# Fitting a helical minibinder to a SnoaL-like domain

A tryptophan presents its broad indole ring on one strand of our target, a SnoaL-like domain-containing protein. Around it lies a sheet of hydrophobic and charged side chains, which a 64-residue minibinder covers with two helices.

Target sequence: MSEQVTVETLKDFLEAFNRHDLDAIMSYFADDCIFYMPRGAKPRGNRYVGKAEVRAGLASRFEGIPDVHYGNDQHWICGDLGVSEWILTGTTKSGQQLEVRGVDLLEFAGGKIIRKDSFWKILE

Starting binder: MTQREIEYLENYEELPEMPENLIETLRELQKKHGIDNEEFFEEMKGRFEAVFEDNVELLRRFYS

Backbone model:
């Protein structure tokens, strides 16, 4: 069984975000995963541990920005490490148009995400 | 200067440290996984720095 992740893996993962398909997104995560949310609105950011917390956080993202889309993407893989760069677009509930460049640092084990760090900042 | 402005600037003075935190994490993960790939490290470091600079400029526009 191949445990190697590829650029195609990262592209497919991001496309699941673009479909807002929580089941597909969560299928990429290990049970004991950690997701470090962006620090833009707060000095320390939020940390989610385990699939249930990660799913809830992502569901809130899609509720908050119903048209969120990650485009103009580029990906790199080195062994069990992946990096994705993208441009987030969407409309906040207040009607503001967003265009934010961001990056994810991903750690894999057994072909699943065990750690995801995101770096993008929007202050309201 | 108001207290809110002081707190904002203090938090955003830490933003220059944000690329270093992610860069340091990358270094730690490469060591953890036995990845000896300096070219990958340098390219990703450059990407993290570029994204950080864009976000700092965006934040300044919101508060200028």
């Amino acid at each position: 069984m191949s445990e190697q992740v590829t650029v195609e893996t990262l592209k497919d993962f991001l496309e699941a975000f673009n479909r807002h398909d929580l089941d597909a997104i969560m299928s990429y995560f290990a049970d004991d995963c950690i997701f470090y949310m962006p620090r833009g609105a707060k000095p320390r950011g939020n940390r989610y541990v385990g699939k249930a917390e990660v799913r809830a956080g992502l569901a809130s993202r899609f509720e908050g920005i119903p048209d969120v889309h990650y485009g103009n993407d580029q990906h790199w893989i080195c062994g069990d490490l992946g990096v994705s760069e993208w441009i987030l677009t969407g409309t906040t509930k207040s009607g503001q148009q967003l265009e934010v460049r961001g990056v994810d640092l991903l750690e894999f084990a057994g072909g699943k995400i065990i750690r995801k760090d995101s770096f993008w900042k929007i202050l309201e | 200067m108001t207290q809110r402005e002081i707190e904002y600037l203090e938090n955003y003075e830490e933003l220059p440290e944000m690329p270093e935190n992610l860069i340091e994490t990358l270094r730690e993960l490469q060591k953890k996984h036995g990845i000896d790939n300096e070219e990958f490290f340098e390219e990703m470091k450059g990407r993290f720095e570029a994204v950080f600079e864009d976000n700092v400029e965006l934040l300044r526009r919101f508060y200028s």

All structures and effects on binding here are a prediction model's plausible guesses, not measurements. Mutations are always in the binder, and each mutant is compared with its parent, the best design so far.

## 1. Arg47 to Glu

Arg47, on helix 2, rests against target Trp76 and forms a salt bridge with Glu85, close to the like-charged Arg101. For binding, the change to Glu is predicted to be strongly detrimental. The mutant finds no reliable pose, probably because an acid repels target Glu85, whatever it might gain from Arg101.

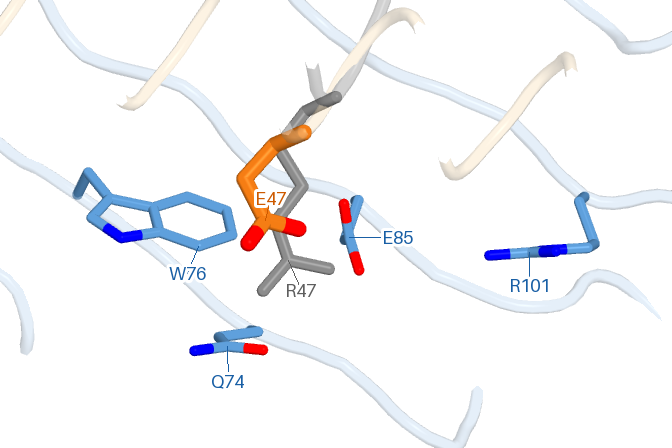
Arg47 to Glu, with the old side chain gray, the new one orange, and target Gln74, Trp76, Glu85 and Arg101 blue. These views use one predicted model apiece and draw its polar contacts as dashes; the discussion ignores those that don't recur across predictions.

## 2. Asn11 to Gln and Asn55 to His

Asn11, on helix 1, has no stable partner, while Asn55, on helix 2, touches target Trp120. The mutant is predicted to outperform its parent and becomes the new parent.

The binder shifts, and His55 lies against target Phe119, Trp120 and Lys121, hydrogen bonding to the Lys121 backbone. Helix 1 gains contacts with target Pro43 and Phe119. Gln11 only grazes target Ala41, so the polar histidine ring may matter more, but neither mutation is tested alone.

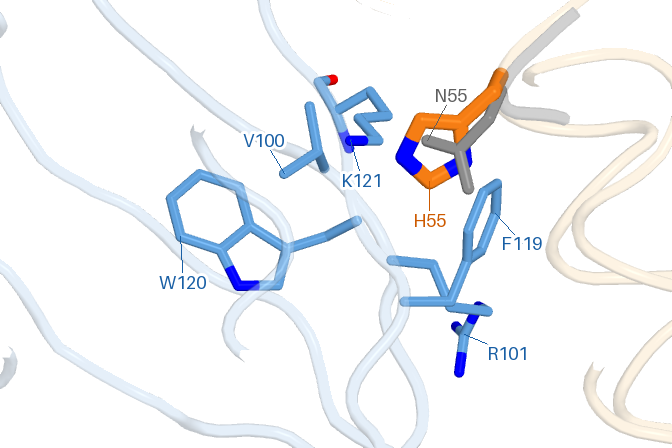
Asn55 to His beside target Phe119, Trp120 and Lys121.

## 3. Gln30 to Trp and Ile35 to Val

Gln30, on helix 1, brushes target Leu81, and Ile35, in the connecting loop, covers Cys78 and Leu81. Together the mutations make predicted binding much worse. No dependable pose emerges. Tryptophan may crowd the interface, or valine may leave a gap.

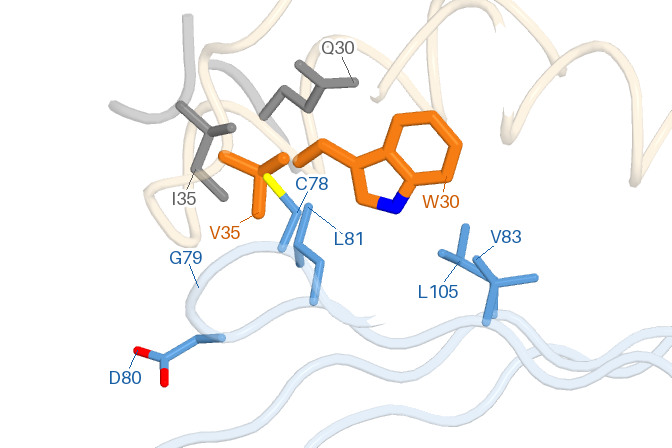
Gln30 to Trp and Ile35 to Val, overlaid on the parent's pose near target Cys78 and Leu81.

## 4. Tyr12 to Arg and His55 to Phe

Tyr12, on helix 1, just reaches target Lys121, whose backbone bonds to His55. The pair is computed to be highly detrimental, and the binder's placement becomes uncertain. Phenylalanine keeps a ring but cannot make that hydrogen bond, a plausible cost, though Arg12 may contribute.

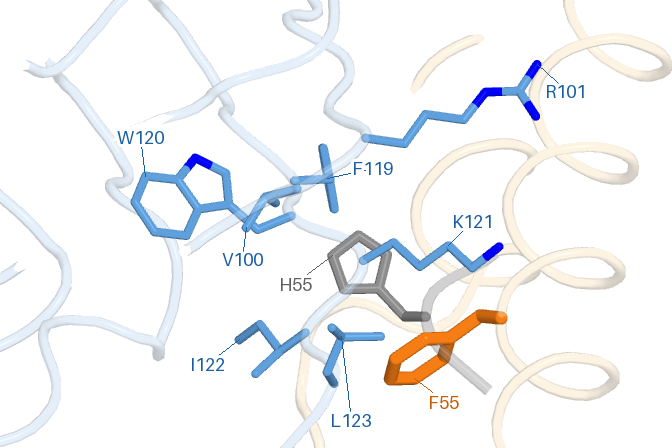
His55 to Phe near target Phe119, Trp120 and Lys121.

## 5. Phe40 to Leu and Val51 to Thr

On helix 2, Phe40 touches target Cys78, and Val51 nestles among Glu85, Arg101, Gly102, Val103 and Phe119. This mutant falls far below the parent in the prediction and has no convincing pose. Burying threonine's hydroxyl could be costly, as could losing the aromatic ring.

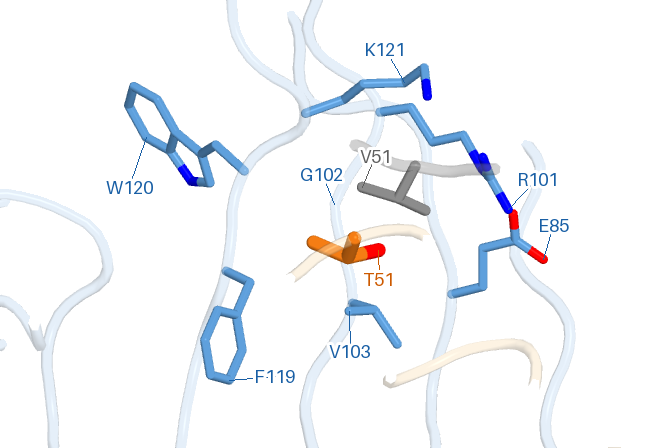
Val51 to Thr among target Glu85, Arg101, Val103 and Phe119.

## 6. Arg4 to Leu and Leu22 to Asn

On helix 1, Arg4 contacts target Leu123, and Leu22 contacts Leu105 and Asp117. The mutations make modelled binding worse. Leu4 has no lasting contact, Asn22 meets target Phe119 instead, and binder Leu15 and Met18 lose that ring. A polar amide probably makes a poor cover for target Leu105, although the two effects cannot be separated.

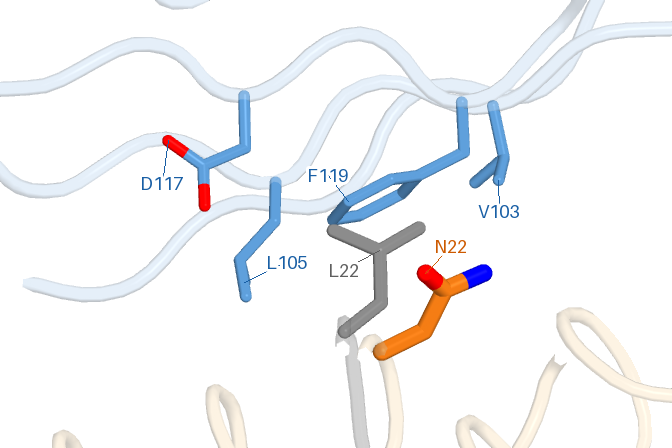
Leu22 to Asn near target Leu105, Asp117 and Phe119.

## 7. Tyr8 to Phe and Asn21 to Asp

Also on helix 1, Tyr8 leans on target Leu123, and Asn21 skims Pro43 and Arg44. The predicted effect is roughly neutral, so the parent stays. Neither new residue holds a contact, and binder Leu15 and Met18 again leave target Phe119, suggesting that these contacts are dispensable here.

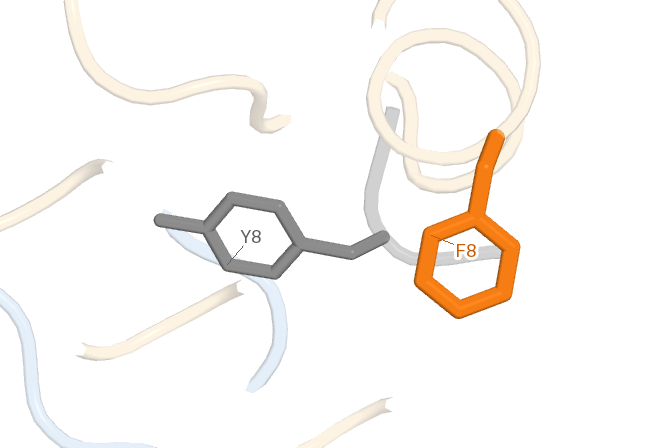
Tyr8 to Phe, with the parent overlaid on the new pose and no target residue near enough to draw.

## 8. Pro19 to Leu

Pro19 sits within helix 1 and makes no consistent target contact. With leucine there, the mutant is predicted to outperform the parent by a wide margin, and it is carried forward.

Leu19 itself only grazes target Phe119. Elsewhere, binder Gln11, His55 and Phe62 gain contacts with target Lys121, Val100 and Glu124, respectively. Proline lacks the backbone amide hydrogen that a helix uses for bonding, so replacing it probably regularizes helix 1 and seats the whole binder better.

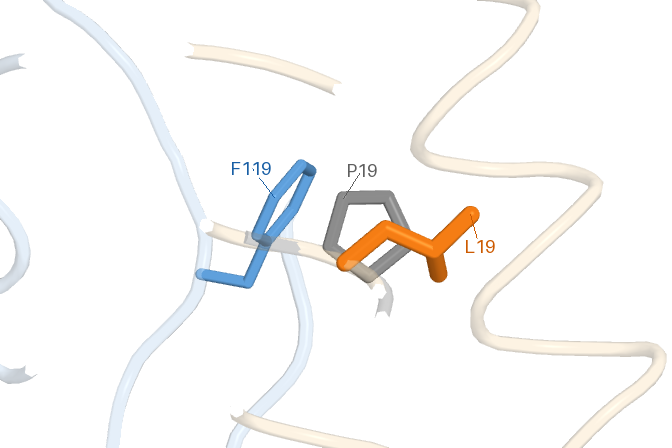
Pro19 to Leu beside target Phe119.

## 9. Lys32 to Gly

Lys32, late in helix 1, forms a salt bridge with target Glu107. Glycine leaves expected binding about the same and is not kept. The bridge disappears, so it seems to be worth little, as is common for ion pairs exposed to water.

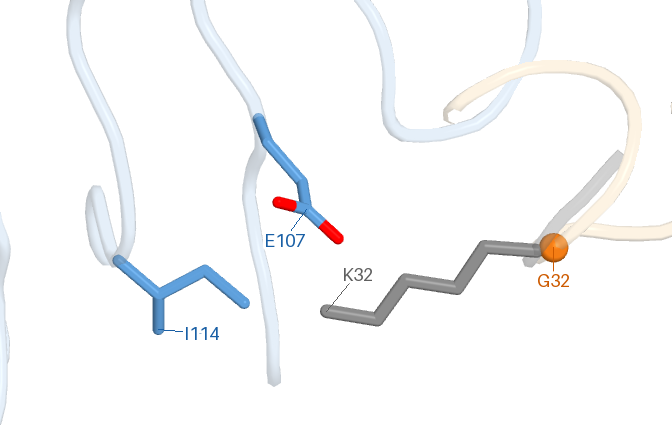
Lys32 to Gly near target Glu107 and Ile114.

## 10. Arg47 to Leu and Leu59 to Arg

Arg47 pairs with target Glu85, while Leu59, farther along helix 2, touches Leu123. The combination is predicted to be very detrimental. In a shifted pose, Leu47 touches target Trp76 and Glu85 but offers no charge, and Arg59 has no stable partner. The lost bridge and lost packing may both count.

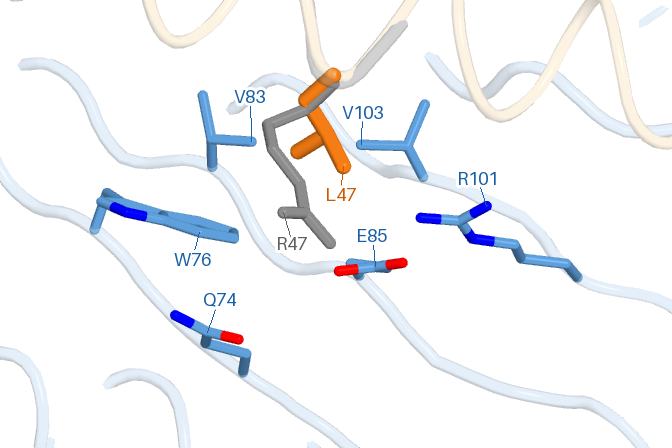
Arg47 to Leu near target Trp76, Glu85 and Arg101.

## 11. Arg47 to Glu and Asp54 to Ser

Arg47 and Asp54 link helix 2 to target Glu85 and Arg101, respectively, through salt bridges. The modelled mutant greatly underperforms the parent. It docks differently, with neither new residue engaged, which suggests that these charge pairs help position the helix.

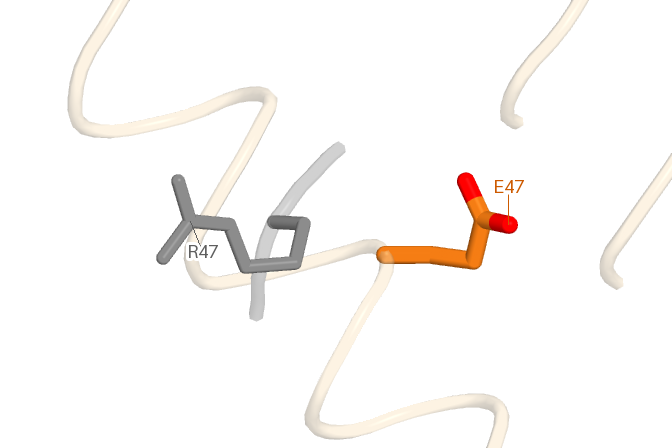
Arg47 to Glu, with the parent overlaid on the new pose and no target residue within drawing range.

## 12. Asn21 to Ser and Met44 to Arg

Asn21 lightly touches target Pro43 and Arg44, while Met44, on helix 2, lies against Trp76 and Val83. These mutations make predicted binding far worse, leaving no trustworthy pose. A charge forced onto a hydrophobic patch is a likely cause, though Ser21 cannot be excluded.

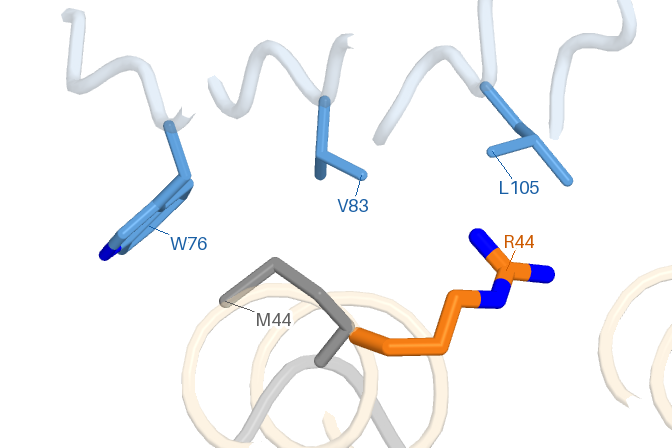
Met44 to Arg, overlaid on the parent's pose near target Trp76 and Val83.

## 13. Glu43 to Leu and Ala50 to Glu

On helix 2, Glu43 hydrogen bonds to target Trp76, and Ala50 has no regular partner. The computed effect is severely detrimental, and the pose is unresolved. Leucine cannot accept the indole's hydrogen bond, which may matter, but the contacts do not reveal what Glu50 does.

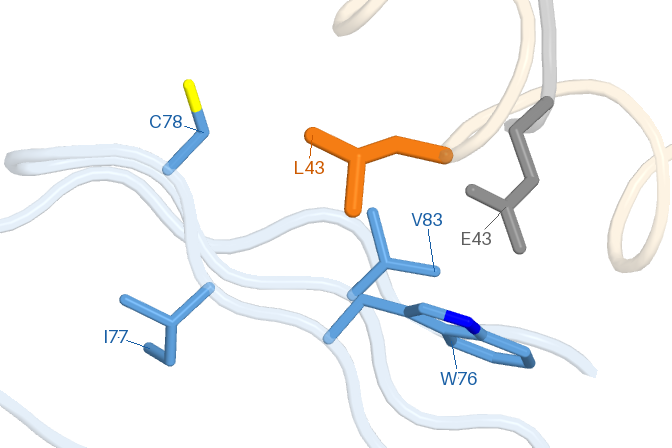
Glu43 to Leu, overlaid on the parent's pose near target Trp76 and Cys78.

## 14. Arg47 to Glu and Phe52 to Tyr

Arg47 engages target Trp76 and Glu85, and Phe52, on the same helix, meets Phe119. The prediction puts this mutant far behind the parent. In a different pose, Tyr52 lands on target Leu81, Leu105 and Glu107, while Glu47 is unengaged. The charge reversal could suffice to explain this, given mutant 1.

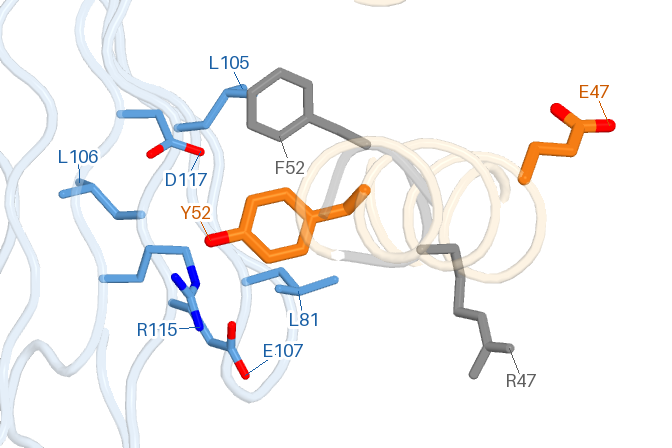
Arg47 to Glu and Phe52 to Tyr, with the parent overlaid on the new pose near target Leu81, Leu105 and Glu107.

## 15. Gln30 to Met

Gln30 makes only glancing contact with target Leu81. With methionine, the binder is expected to bind about as before, and the parent is retained. Met30 settles against that leucine, but binder Gln11 loses target Lys121, so small changes may cancel.

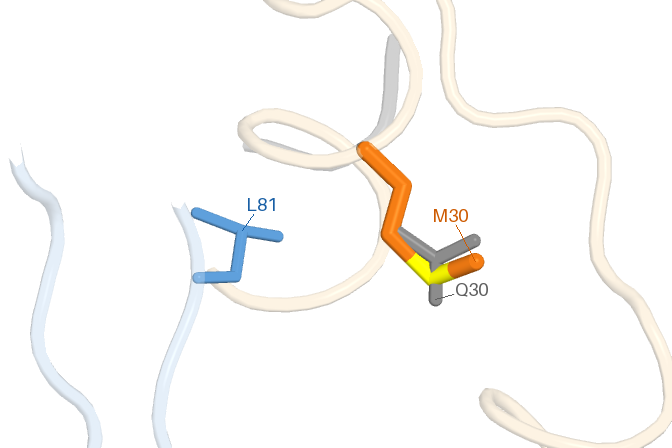
Gln30 to Met beside target Leu81.

## 16. Glu43 to Met and His55 to Val

Glu43 hydrogen bonds to target Trp76, and His55 to the Lys121 backbone. Replacing both is predicted to be strongly detrimental, with no clear pose. Neither new side chain can keep its predecessor's bond, so the helix plausibly loses two polar anchors.

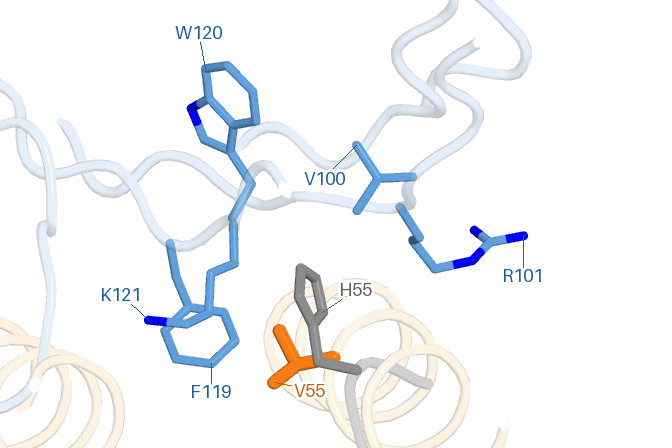
His55 to Val, overlaid on the parent's pose near target Phe119, Trp120 and Lys121.

## 17. Arg47 to Leu and Val51 to Ile

Arg47 bridges to target Glu85, and Val51, one turn away, sits over Gly102 and its neighbors. The mutant is computed to fall well short of the parent. Leu47 touches target Trp76 and Val83 without the bridge, and Ile51 loses Gly102 and Phe119. Beyond the missing charge, isoleucine may be too large to seat fully.

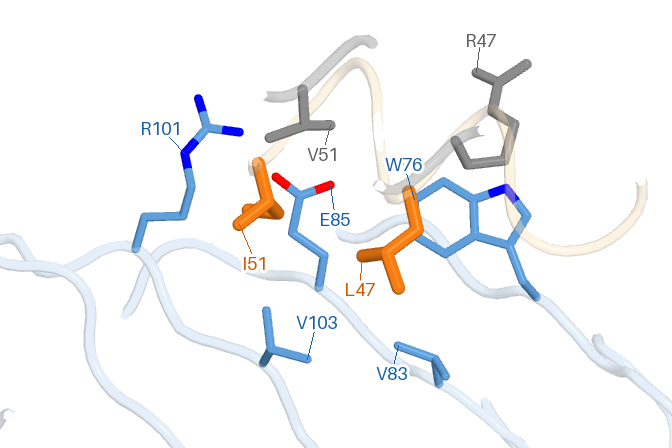
Arg47 to Leu and Val51 to Ile, with the parent overlaid on the new pose near target Trp76, Glu85 and Val103.

## 18. Leu22 to Phe and Val51 to Met

In this parent, Leu22 touches target Leu105 and Phe119, and Val51 also reaches Phe119. Enlarging both makes modelled binding much worse. Phe22 keeps the same partners. Met51 gains a backbone hydrogen bond to target Lys121 but loses Glu85, Gly102 and Phe119. Binder Phe48 and Phe52 also lose contacts, suggesting that extra bulk disturbs the fit of helix 2.

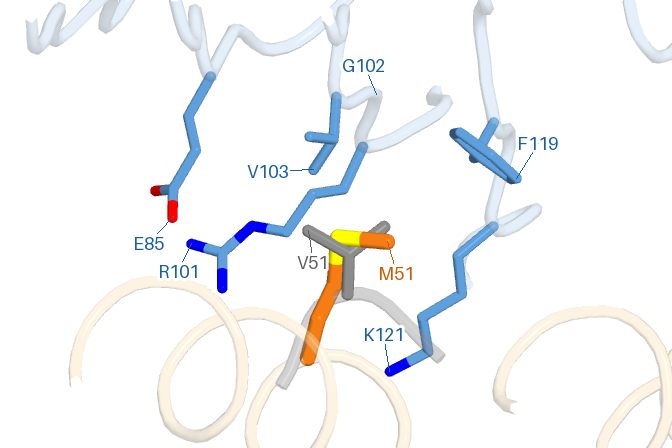
Val51 to Met near target Arg101, Val103 and Lys121.

## 19. Val51 to Thr and Phe62 to Leu

Val51 covers the patch around target Val103, and Phe62, at the end of helix 2, touches Leu123 and Glu124. The pair is predicted to be highly detrimental. Thr51 hydrogen bonds to target Trp120 but leaves Gly102, Val103 and Phe119, while Leu62 holds no contact. The new bond apparently cannot repay the lost packing.

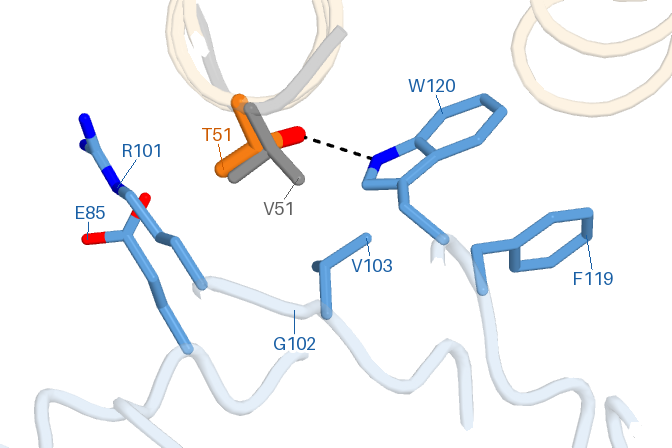
Val51 to Thr near target Glu85, Arg101 and Trp120.

## What the target wants

The best design is mutant 8, which carries Asn11 to Gln, Pro19 to Leu and Asn55 to His. It has a confidently modelled interface and is predicted to bind far better than the start.

Final binder: MTQREIEYLEQYEELPEMLENLIETLRELQKKHGIDNEEFFEEMKGRFEAVFEDHVELLRRFYS

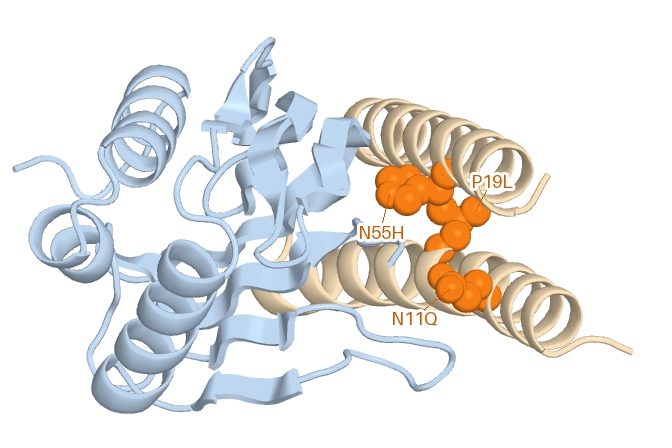
The final complex, with the target pale blue, the binder pale orange and the mutated side chains as orange spheres.

The predictions favor a closely fitted helix 2. The clearest requirement is binder Arg47, lying against target Trp76 and pairing with Glu85. Paired mutations suggest, less directly, a small hydrophobic valine at 51, a hydrogen-bonding histidine ring at 55, a nonpolar side chain at 44 and a hydrogen-bond acceptor at 43.

On helix 1, they favor leucine over proline at 19, and probably leucine at 22 to cover target Leu105. Binder positions 8, 21, 30 and 32 tolerate some change. The models argue against removing or reversing the charge at 47, adding bulk or polarity at 51, placing a charge at 44, and trading the polar side chains at 43 and 55 for purely hydrophobic ones.